# Side-chain requirements of a minibinder against MraZ

The target was the transcriptional regulator MraZ from unclassified Deltaproteobacteria, possibly represented here by a single domain.

Target sequence: MPSGRVPKSTGASVRGGENRELGSFMFRGTFEHTLDAKGRISVPRKYREELTEGSEQEVMLTRGLHRCLVLYPMARWAEFEERILTRSQFDLQVIRAKRIFVAGATECPLDGQGRILCPPSMRQYAKLDKDVVWVGQLDTIELWSAEEWERVREAALESSDAEMTFDDTFSAALAQLGL

The site was largely helical. It combined nonpolar residues (Val94, Ala97, Ile100, Phe101, Leu177) with polar ones (Gln93, Arg96, Gln124, Tyr125), and included Arg63 on a strand and the loop running on to Arg67. The starting design was a 69-residue minibinder that met this surface with two helices.

Starting sequence: MTAEEIEEQIRKTKLLISMSKRFKRNTQETIAEHGATELNVETVAELGELIAELKEYLAELQRELAALQ

The predicted pose of the binder on its target:
């Protein structure tokens, strides 16, 4: 009892300065989960509730800029693809880079228990082991090994290099390129 | 282009180089840890070519900016 620290938390107690209702679907918080021997992992209930509201039966899983994975609701992935396809005046190098980044993107259906099967190649890229962490990034979700998450957080606290910061995500980096 | 536009292109090009280098490094580490796959070998090769091209473009932009100042 004396060390009765709350176990895996219900997510972030993040208190953004947003008093206004956002209307929908904001992936927030950090959730510790486990990957089973077959590579399945439960999507946090709060995230599943948002996905179900959008009638999402699957998510798109991609490789992140860190050794992590990025999950897009299919509706967000469709918007991302549309922006790629309609950028006619954009530098050819940016378009080429984006195609390389999304090569291997994989649709992962949610099963009847709200779990996804993470492909072996994705587990290898993200160094996933038993202990994983779901990290909400507003319009997308990241999936990290617990070990890599801790390493990146510690490195970010020691570094002030502005080119790649602790909070840089694939989606945020693309937005800076006008995508 | 104006100097301001060139500076913005320099920033974007540097960011894309940084992203590409990070992705390439992660993929190379994955290959070293788990062995090559067709996708991973292609990713490393394509990013290597892209990074080289982006560095040439960056040098060109930097020369253009210097010429305006």
């Amino acid at each position: 009892m004396p060390s009765g620290r709350v176990p895996k938390s219900t997510g972030a107690s993040v208190r953004g300065g947003e008093n206004r209702e956002l209307g929908s679907f904001m992936f927030r918080g950090t959730f510790e989960h486990t990957l089973d021997a077959k590579g399945r992992i439960s999507v946090p209930r709060k995230y599943r509730e948002e996905l179900t509201e959008g009638s999402e039966q699957e998510v798109m899983l991609t490789r992140g800029l860190h050794r992590c994975l990025v999950l897009y609701p299919m509706a967000r992935w469709a918007e991302f693809e549309e922006r790629i396809l309609t950028r006619s005046q954009f530098d050819l190098q940016v378009i080429r880079a984006k195609r390389i980044f999304v090569a291997g993107a994989t649709e992962c259906p949610l099963d009847g228990q709200g779990r996804i099967l993470c492909p072996p190649s994705m587990r290898q890229y993200a160094k996933l082991d038993k202990d994983v962490v779901w990290v909400g990034q507003l319009d997308t979700i990241e999936l990290w090994s617990a070990e890599e998450w801790e390493r990146v957080r510690e490195a970010a606290l020691e570094s002030s290099d502005a080119e790649m910061t602790f909070d840089d995500t694939f989606s945020a980096a693309l937005a800076q390129l006008g995508l | 282009m104006t100097a301001e536009e060139i500076e913005e292109q320099i920033r974007k090009t540097k960011l894309l180089i940084s992203m590409s280098k990070r992705f390439k490094r992660n993929t190379q580490e994955t290959i070293a840890e788990h062995g090559a796959t067709e996708l991973n070998v292609e990713t490393v090769a394509e990013l290597g070519e892209l990074i080289a091209e982006l560095k040439e473009y960056l040098a060109e932009l930097q020369r253009e900016l210097a010429a305006l100042q």

All structures and binding outcomes were computed from models of the complex, and none was measured. Each round mutated the running best, initially the starting design. In what follows, residues numbered below 60 belong to the binder and the rest to the target.

## 1. Round at positions 22, 49 and 53

With histidine in place of Arg22, isoleucine in place of Glu49 and methionine in place of Glu53, predicted recognition of the target was poorer than in the running best. Both glutamates, on the second helix, had formed salt bridges with the target's Arg96, which their nonpolar replacements only grazed. On the first helix, His22 stayed against Leu65 but hydrogen-bonded to its backbone instead of to His66. The Glu33 salt bridge with Arg67 also disappeared, so lost charge pairing was a plausible cause.

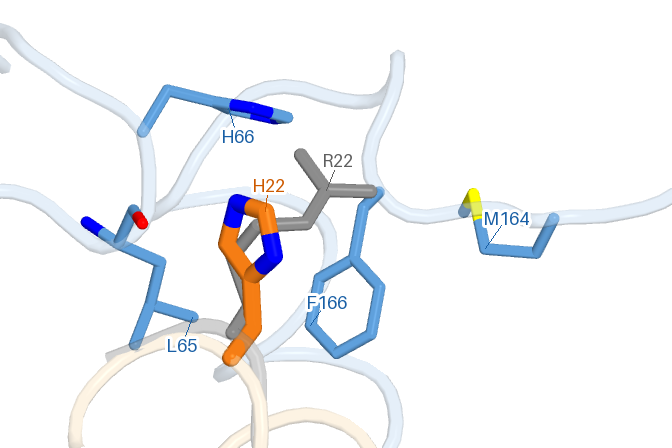
Histidine in place of Arg22 near the target's Leu65 and His66, with the old side chain gray, the new one orange and target residues blue. In every panel, a dashed line is a polar contact in that particular model; the discussion ignores those that don't recur across predictions.

## 2. Round at positions 11, 46 and 47

Checked in silico, tryptophan in place of Arg11, alanine in place of Glu46 and arginine in place of Leu47 looked like a severe downgrade. The variant could not be placed reliably on the target. Arg11 had been peripheral, whereas Glu46 had rested on the target's Ile100, and Leu47 on Ile100 and Phe101. Burying a charge against those nonpolar residues would be costly, making Arg47 the likeliest suspect.

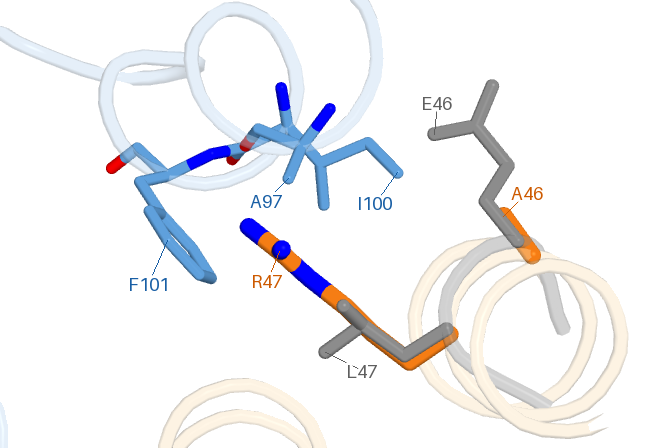
Arginine in place of Leu47 and alanine in place of Glu46, laid onto the earlier pose beside the target's Ala97, Ile100 and Phe101.

## 3. Round at positions 29 and 34

Relative to the running best, leucine in place of Glu29 and aspartate in place of His34 made a poorer predicted binder. Leu29 could not reproduce the glutamate's salt bridge with the target's Arg67, while Asp34 kept the histidine's contact with Gln124. The missing bridge may have outweighed a new hydrogen bond from Asn40 to Arg63.

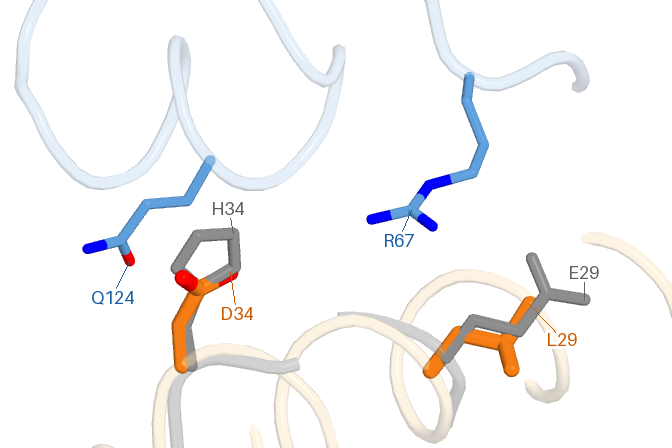
Aspartate in place of His34 and leucine in place of Glu29, with the target's Arg67 and Gln124.

## 4. Round at positions 15 and 26

When proline was put in place of Leu15 and arginine in place of Asn26, predicted affinity fell sharply. No dependable binding pose emerged. Leu15 had lain against the target's Gln176 and Leu177, and Asn26 had hydrogen-bonded to Tyr125 and the Leu65 backbone. Proline disrupts helices, and arginine would bring bulk and like charge close to Arg67, so either could have been responsible.

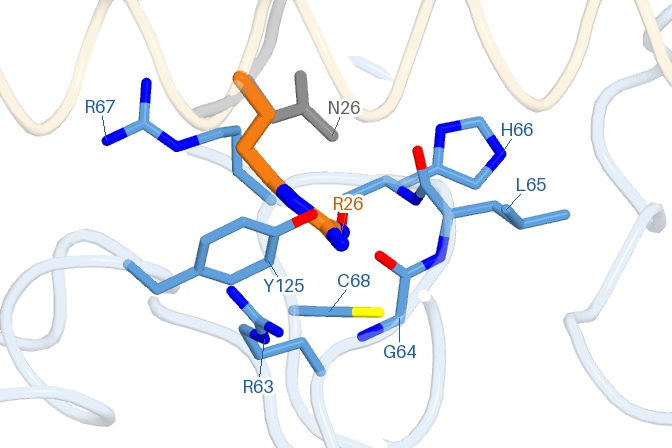
Arginine in place of Asn26, laid onto the earlier pose among the target's Leu65, Arg67 and Tyr125.

## 5. Round at positions 34 and 50

Against glutamine in place of His34 and methionine in place of Leu50, the running best remained the better predicted binder. Gln34 added a hydrogen bond to the target's Gln124 backbone, and Glu33 paired with Lys127. However, Met50 lay on Arg96 and Ile100, where leucine had covered Arg96 and Ala97. Glu49 lost its salt bridge and Leu16 shifted from Val94 to Gln93, suggesting disturbed nonpolar packing.

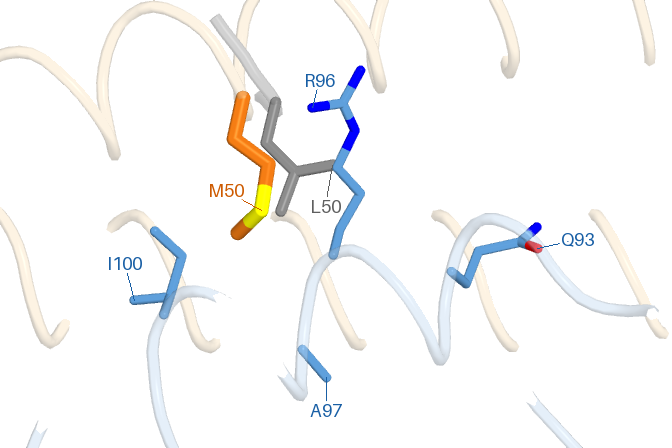
Methionine in place of Leu50, with the target's Gln93, Arg96, Ala97 and Ile100.

## 6. Round at positions 53 and 54

The computed outcome for leucine in place of Glu53 and lysine in place of Leu54 was roughly flat, and neither was retained. Lys54 leaned on the target's Gln93 as leucine had. The salt bridge from position 53 to Arg96 vanished, as did Leu50's contact there, while Leu39, Asn40 and Thr43 engaged Arg63. The bridge was apparently dispensable, or its loss was offset.

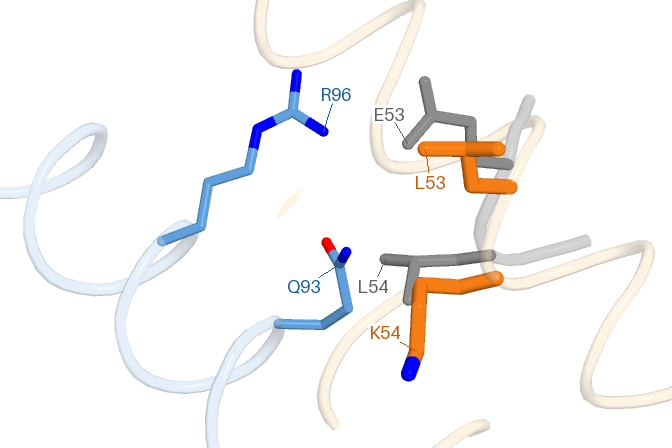
Lysine in place of Leu54 and leucine in place of Glu53, with the target's Gln93 and Arg96.

## 7. Round at positions 22 and 47

In the variant with tyrosine in place of Arg22 and arginine in place of Leu47, modelled recognition was far poorer. The binder adopted a different pose. Position 22 left the target's Leu65 and His66 for Ala156, Ser159, Phe166 and the Met164 backbone, while Arg47 abandoned Ile100 and Phe101. Arg47 was shared with round 2, strengthening the inference that this patch rejected charge.

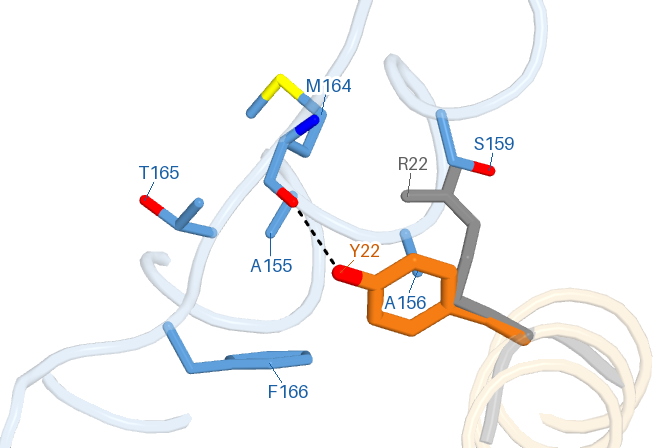
Tyrosine in place of Arg22, with the old binder laid onto the new pose near the target's Ala156, Ser159, Met164 and Phe166.

## 8. Round at positions 11 and 49

In silico, glutamate in place of Arg11 and aspartate in place of Glu49 made little difference, and both were set aside. Position 11 lost only a marginal contact with the target's Gln176. The shorter Asp49 no longer bridged to Arg96, and Leu15 gained contact with Phe166. As in round 6, losing either glutamate's bridge seemed tolerable while the other glutamate remained.

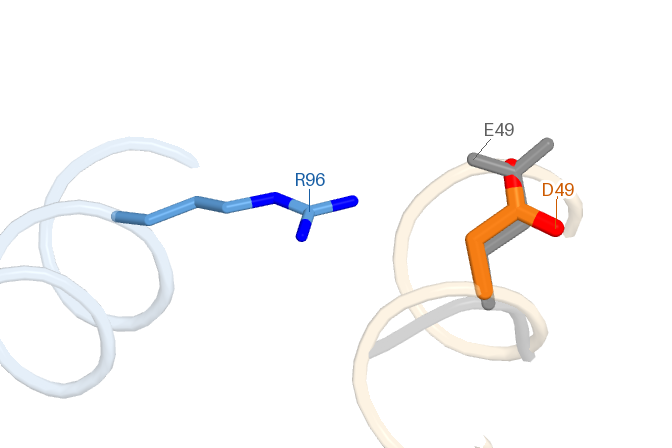
Aspartate in place of Glu49, with the target's Arg96.

## 9. Round at position 30

Valine in place of Thr30 made a better predicted binder and gave the new running best. Threonine, on the first helix, had hydrogen-bonded to the target's Arg67 and touched Gln124. Valine, similar in shape but lacking the hydroxyl, settled against Tyr125 instead, while Leu39 lost contact with Ala103. Nonpolar contact with the aromatic ring was apparently worth more than the hydrogen bond.

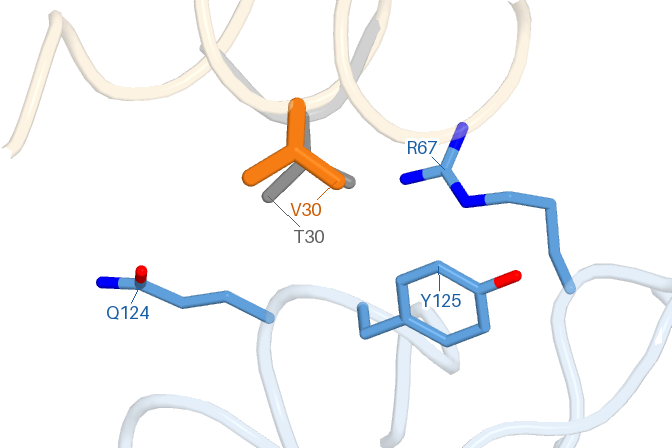
Valine in place of Thr30, with the target's Arg67, Gln124 and Tyr125.

## 10. Round at position 27

With asparagine in place of Thr27, predicted affinity held about level, and the mutation was not kept. Threonine had scarcely reached the target's Arg63, whereas the longer amide hydrogen-bonded to it and touched Tyr125. Leu39 gained contacts with Arg63, Ala103 and Gly104, but Leu47 lost Phe101, which may have cancelled the benefit.

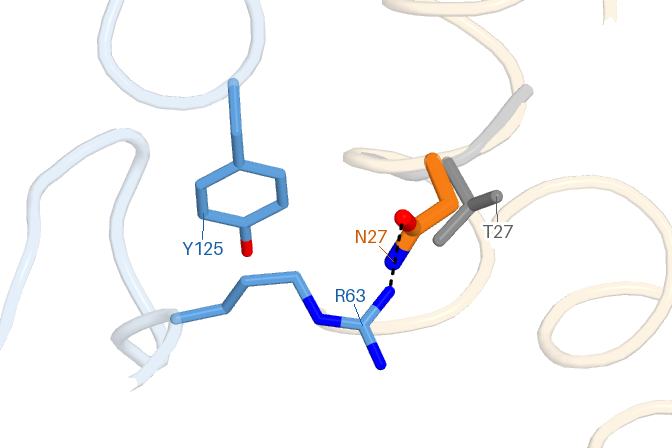
Asparagine in place of Thr27, with the target's Arg63 and Tyr125.

## 11. Round at positions 7 and 27

With lysine in place of Glu7 and asparagine in place of Thr27, the running best was approximately matched in the prediction, and so it stood. Neither side chain at position 7 made lasting contact with the target. Asn27 again bonded to Arg63 and Leu39 made the same gains, while Arg22 lost a salt bridge to Asp168. The charge reversal seemed to matter little.

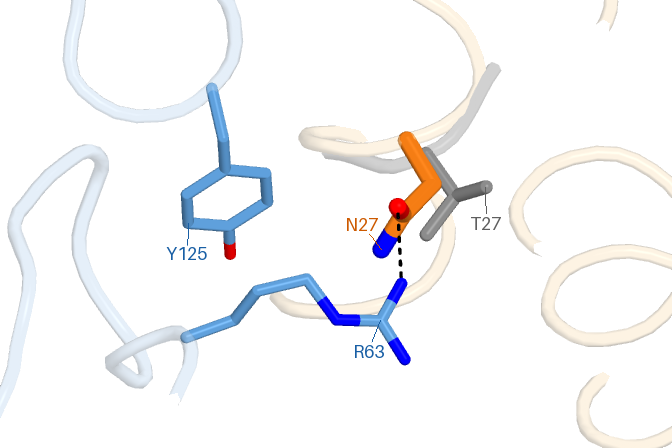
Asparagine in place of Thr27 in the double mutant, with the target's Arg63 and Tyr125.

## 12. Round at positions 15, 16 and 50

The computed outcome for lysine in place of Leu15, isoleucine in place of Leu16 and valine in place of Leu50 was negative for binding. Leu16 had reached widely, including the target's Phe90, Ala97 and Phe101, but isoleucine retained only Val94 and Leu177. Val50 exchanged Gln93, Arg96 and Ala97 for Ile100, and Lys15 lost Gln176. The β-branched replacements probably filled this surface less well than leucine.

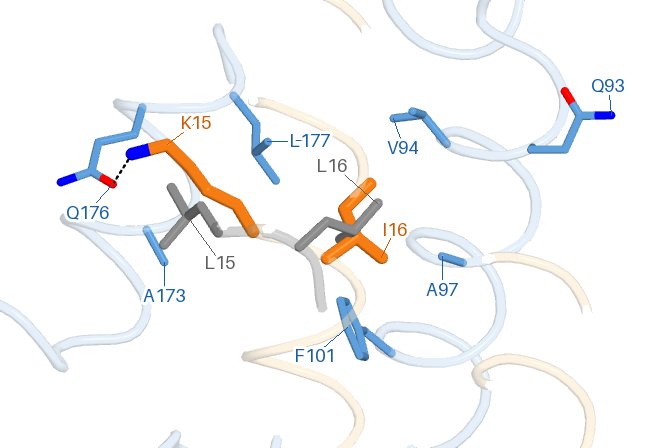
Isoleucine in place of Leu16 and lysine in place of Leu15, near the target's Val94, Ala97, Phe101, Gln176 and Leu177.

## 13. Round at positions 15, 26 and 53

With lysine in place of Leu15, phenylalanine in place of Asn26 and glutamine in place of Glu53, predicted recognition declined. Phe26 lay along the target's Leu65–Arg67 loop and Tyr125, but could not supply asparagine's hydrogen bonds, a plausible cost. Gln53 reduced the Arg96 salt bridge to a hydrogen bond, and Leu47 lost Phe101. A new salt bridge from Lys15 to Asp168 evidently did not compensate.

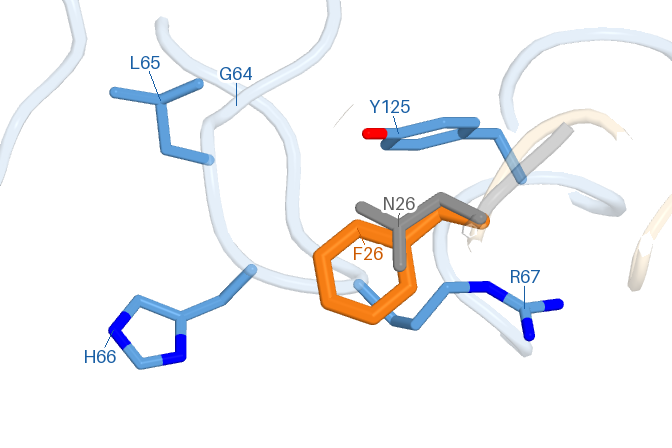
Phenylalanine in place of Asn26, with the target's Leu65, His66, Arg67 and Tyr125.

## 14. Round at positions 12, 29 and 34

Checked in silico, valine in place of Lys12, tyrosine in place of Glu29 and threonine in place of His34 looked like a large downgrade. Lysine's long chain had rested on the target's Phe90 and Leu177, whereas valine only brushed Val94 and Leu177. Tyr29 forfeited the Arg67 salt bridge, and Leu16 lost Ala97, although Thr34 kept Gln124. Weakening both ends of the helix together may explain the size of the drop.

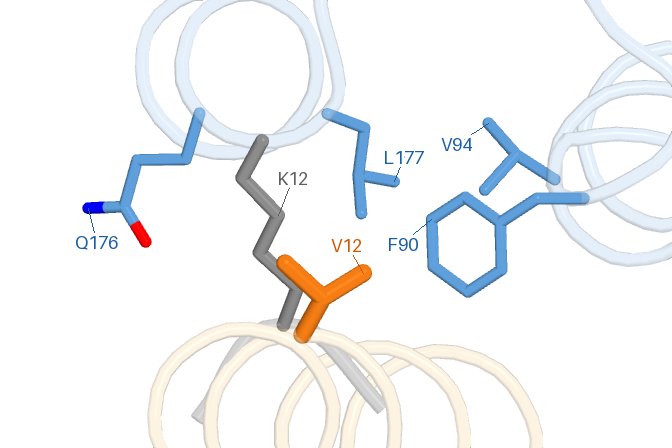
Valine in place of Lys12, with the target's Phe90, Val94, Gln176 and Leu177.

## 15. Round at positions 7, 13 and 18

Lysine in place of Glu7, arginine in place of Thr13 and alanine in place of Ser18 made a better predicted binder, and all were carried forward. Thr13 had only skimmed the target's Phe90, but arginine reached far enough to form a salt bridge with Asp91 and a hydrogen bond with Gln93. Helix-favoring Ala18 met Met164 where serine had no steady partner, and Arg11 bonded to the Gln176 backbone, although Arg22 lost Asp168. Lys7 again made no lasting contact, so positions 13 and 18 were the likelier contributors, though neither was tested alone.

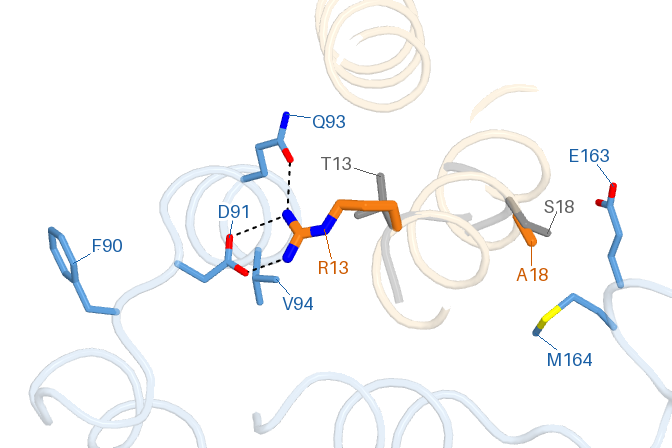
Arginine in place of Thr13 and alanine in place of Ser18, near the target's Phe90, Asp91, Gln93 and Met164.

## 16. Round at positions 22, 33 and 50

When glutamate was put in place of Arg22, lysine in place of Glu33 and alanine in place of Leu50, predicted affinity fell. Glu22 kept the target's Leu65 but lost Met164. Lys33 gave up the salt bridge with like-charged Arg67, and Ala50 was too small to cover Arg96 and Ala97. Any of these losses could have contributed, despite a new contact between Tyr57 and Gln93.

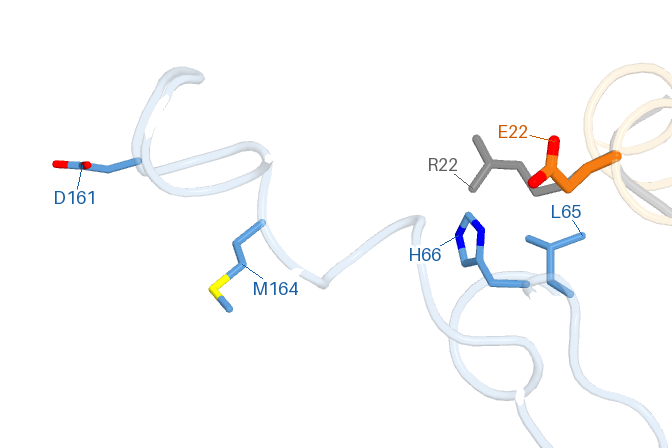
Glutamate in place of Arg22, with the target's Leu65, His66, Asp161 and Met164.

## 17. Round at positions 27 and 47

With asparagine in place of Thr27 and methionine in place of Leu47, the running best was outperformed in the prediction, and both were adopted. Asn27 again engaged the target's Arg63 and Tyr125, while Met47 preserved leucine's contacts with Ile100 and Phe101. Thr43 gained Arg63, and Met19 lost Phe170. Flexible methionine may have held Phe101 where leucine lost it in round 10, but it was never tested alone and the background had changed.

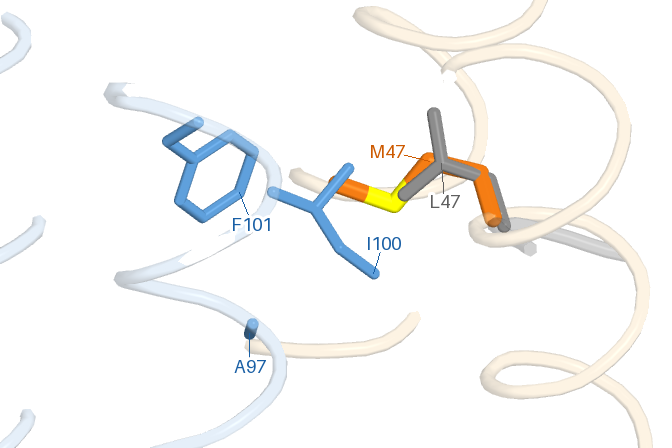
Methionine in place of Leu47, with the target's Ala97, Ile100 and Phe101.

## The resulting design

The round 17 variant was the best overall, carrying Lys7, Arg13, Ala18, Asn27, Val30 and Met47. It was predicted to bind far better than the starting design, with a confidently modelled interface.

Final sequence: MTAEEIKEQIRKRKLLIAMSKRFKRNNQEVIAEHGATELNVETVAEMGELIAELKEYLAELQRELAALQ

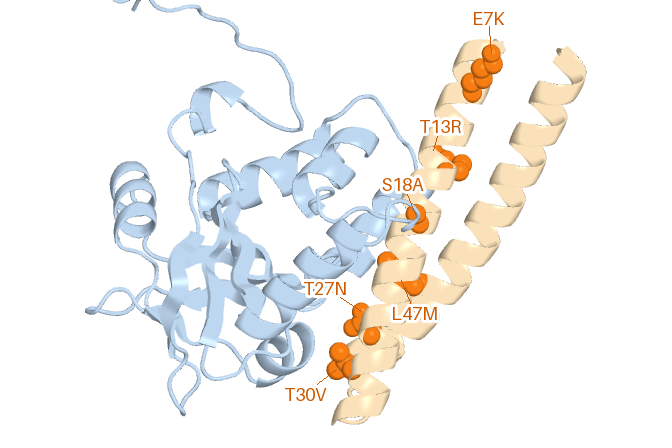
The final complex, with the target pale blue, the binder pale orange and the side chains that differ from the start as orange spheres.

## What the predictions favored

The predictions favored a nonpolar center over the target's Ala97, Ile100, Phe101 and Leu177. The binder supplied leucines at 15, 16 and 50, methionine at 47, and Met19 and Phe23, which were never varied. Valine at 30, against Tyr125, was the only improvement traced to a single mutation.

Around this center, they favored polar side chains matched to their target partners: Arg13 for Asp91, Asn26 for Tyr125 and the Leu65 backbone, and glutamates at 29 and 33 for Arg67. Asn27 reached Arg63, although it was neutral when tried alone. Arg96 appeared to need only one of the glutamates at 49 and 53.

The changes to avoid, all inferred from combined mutations, were arginine at 47, proline in the first helix, bulky residues at 26, smaller or β-branched residues at 12, 16 and 50, and removal of the acids facing Arg67. Every variant that replaced Arg22, His34 or Leu50 was also predicted to bind less well, which favored leaving them in place.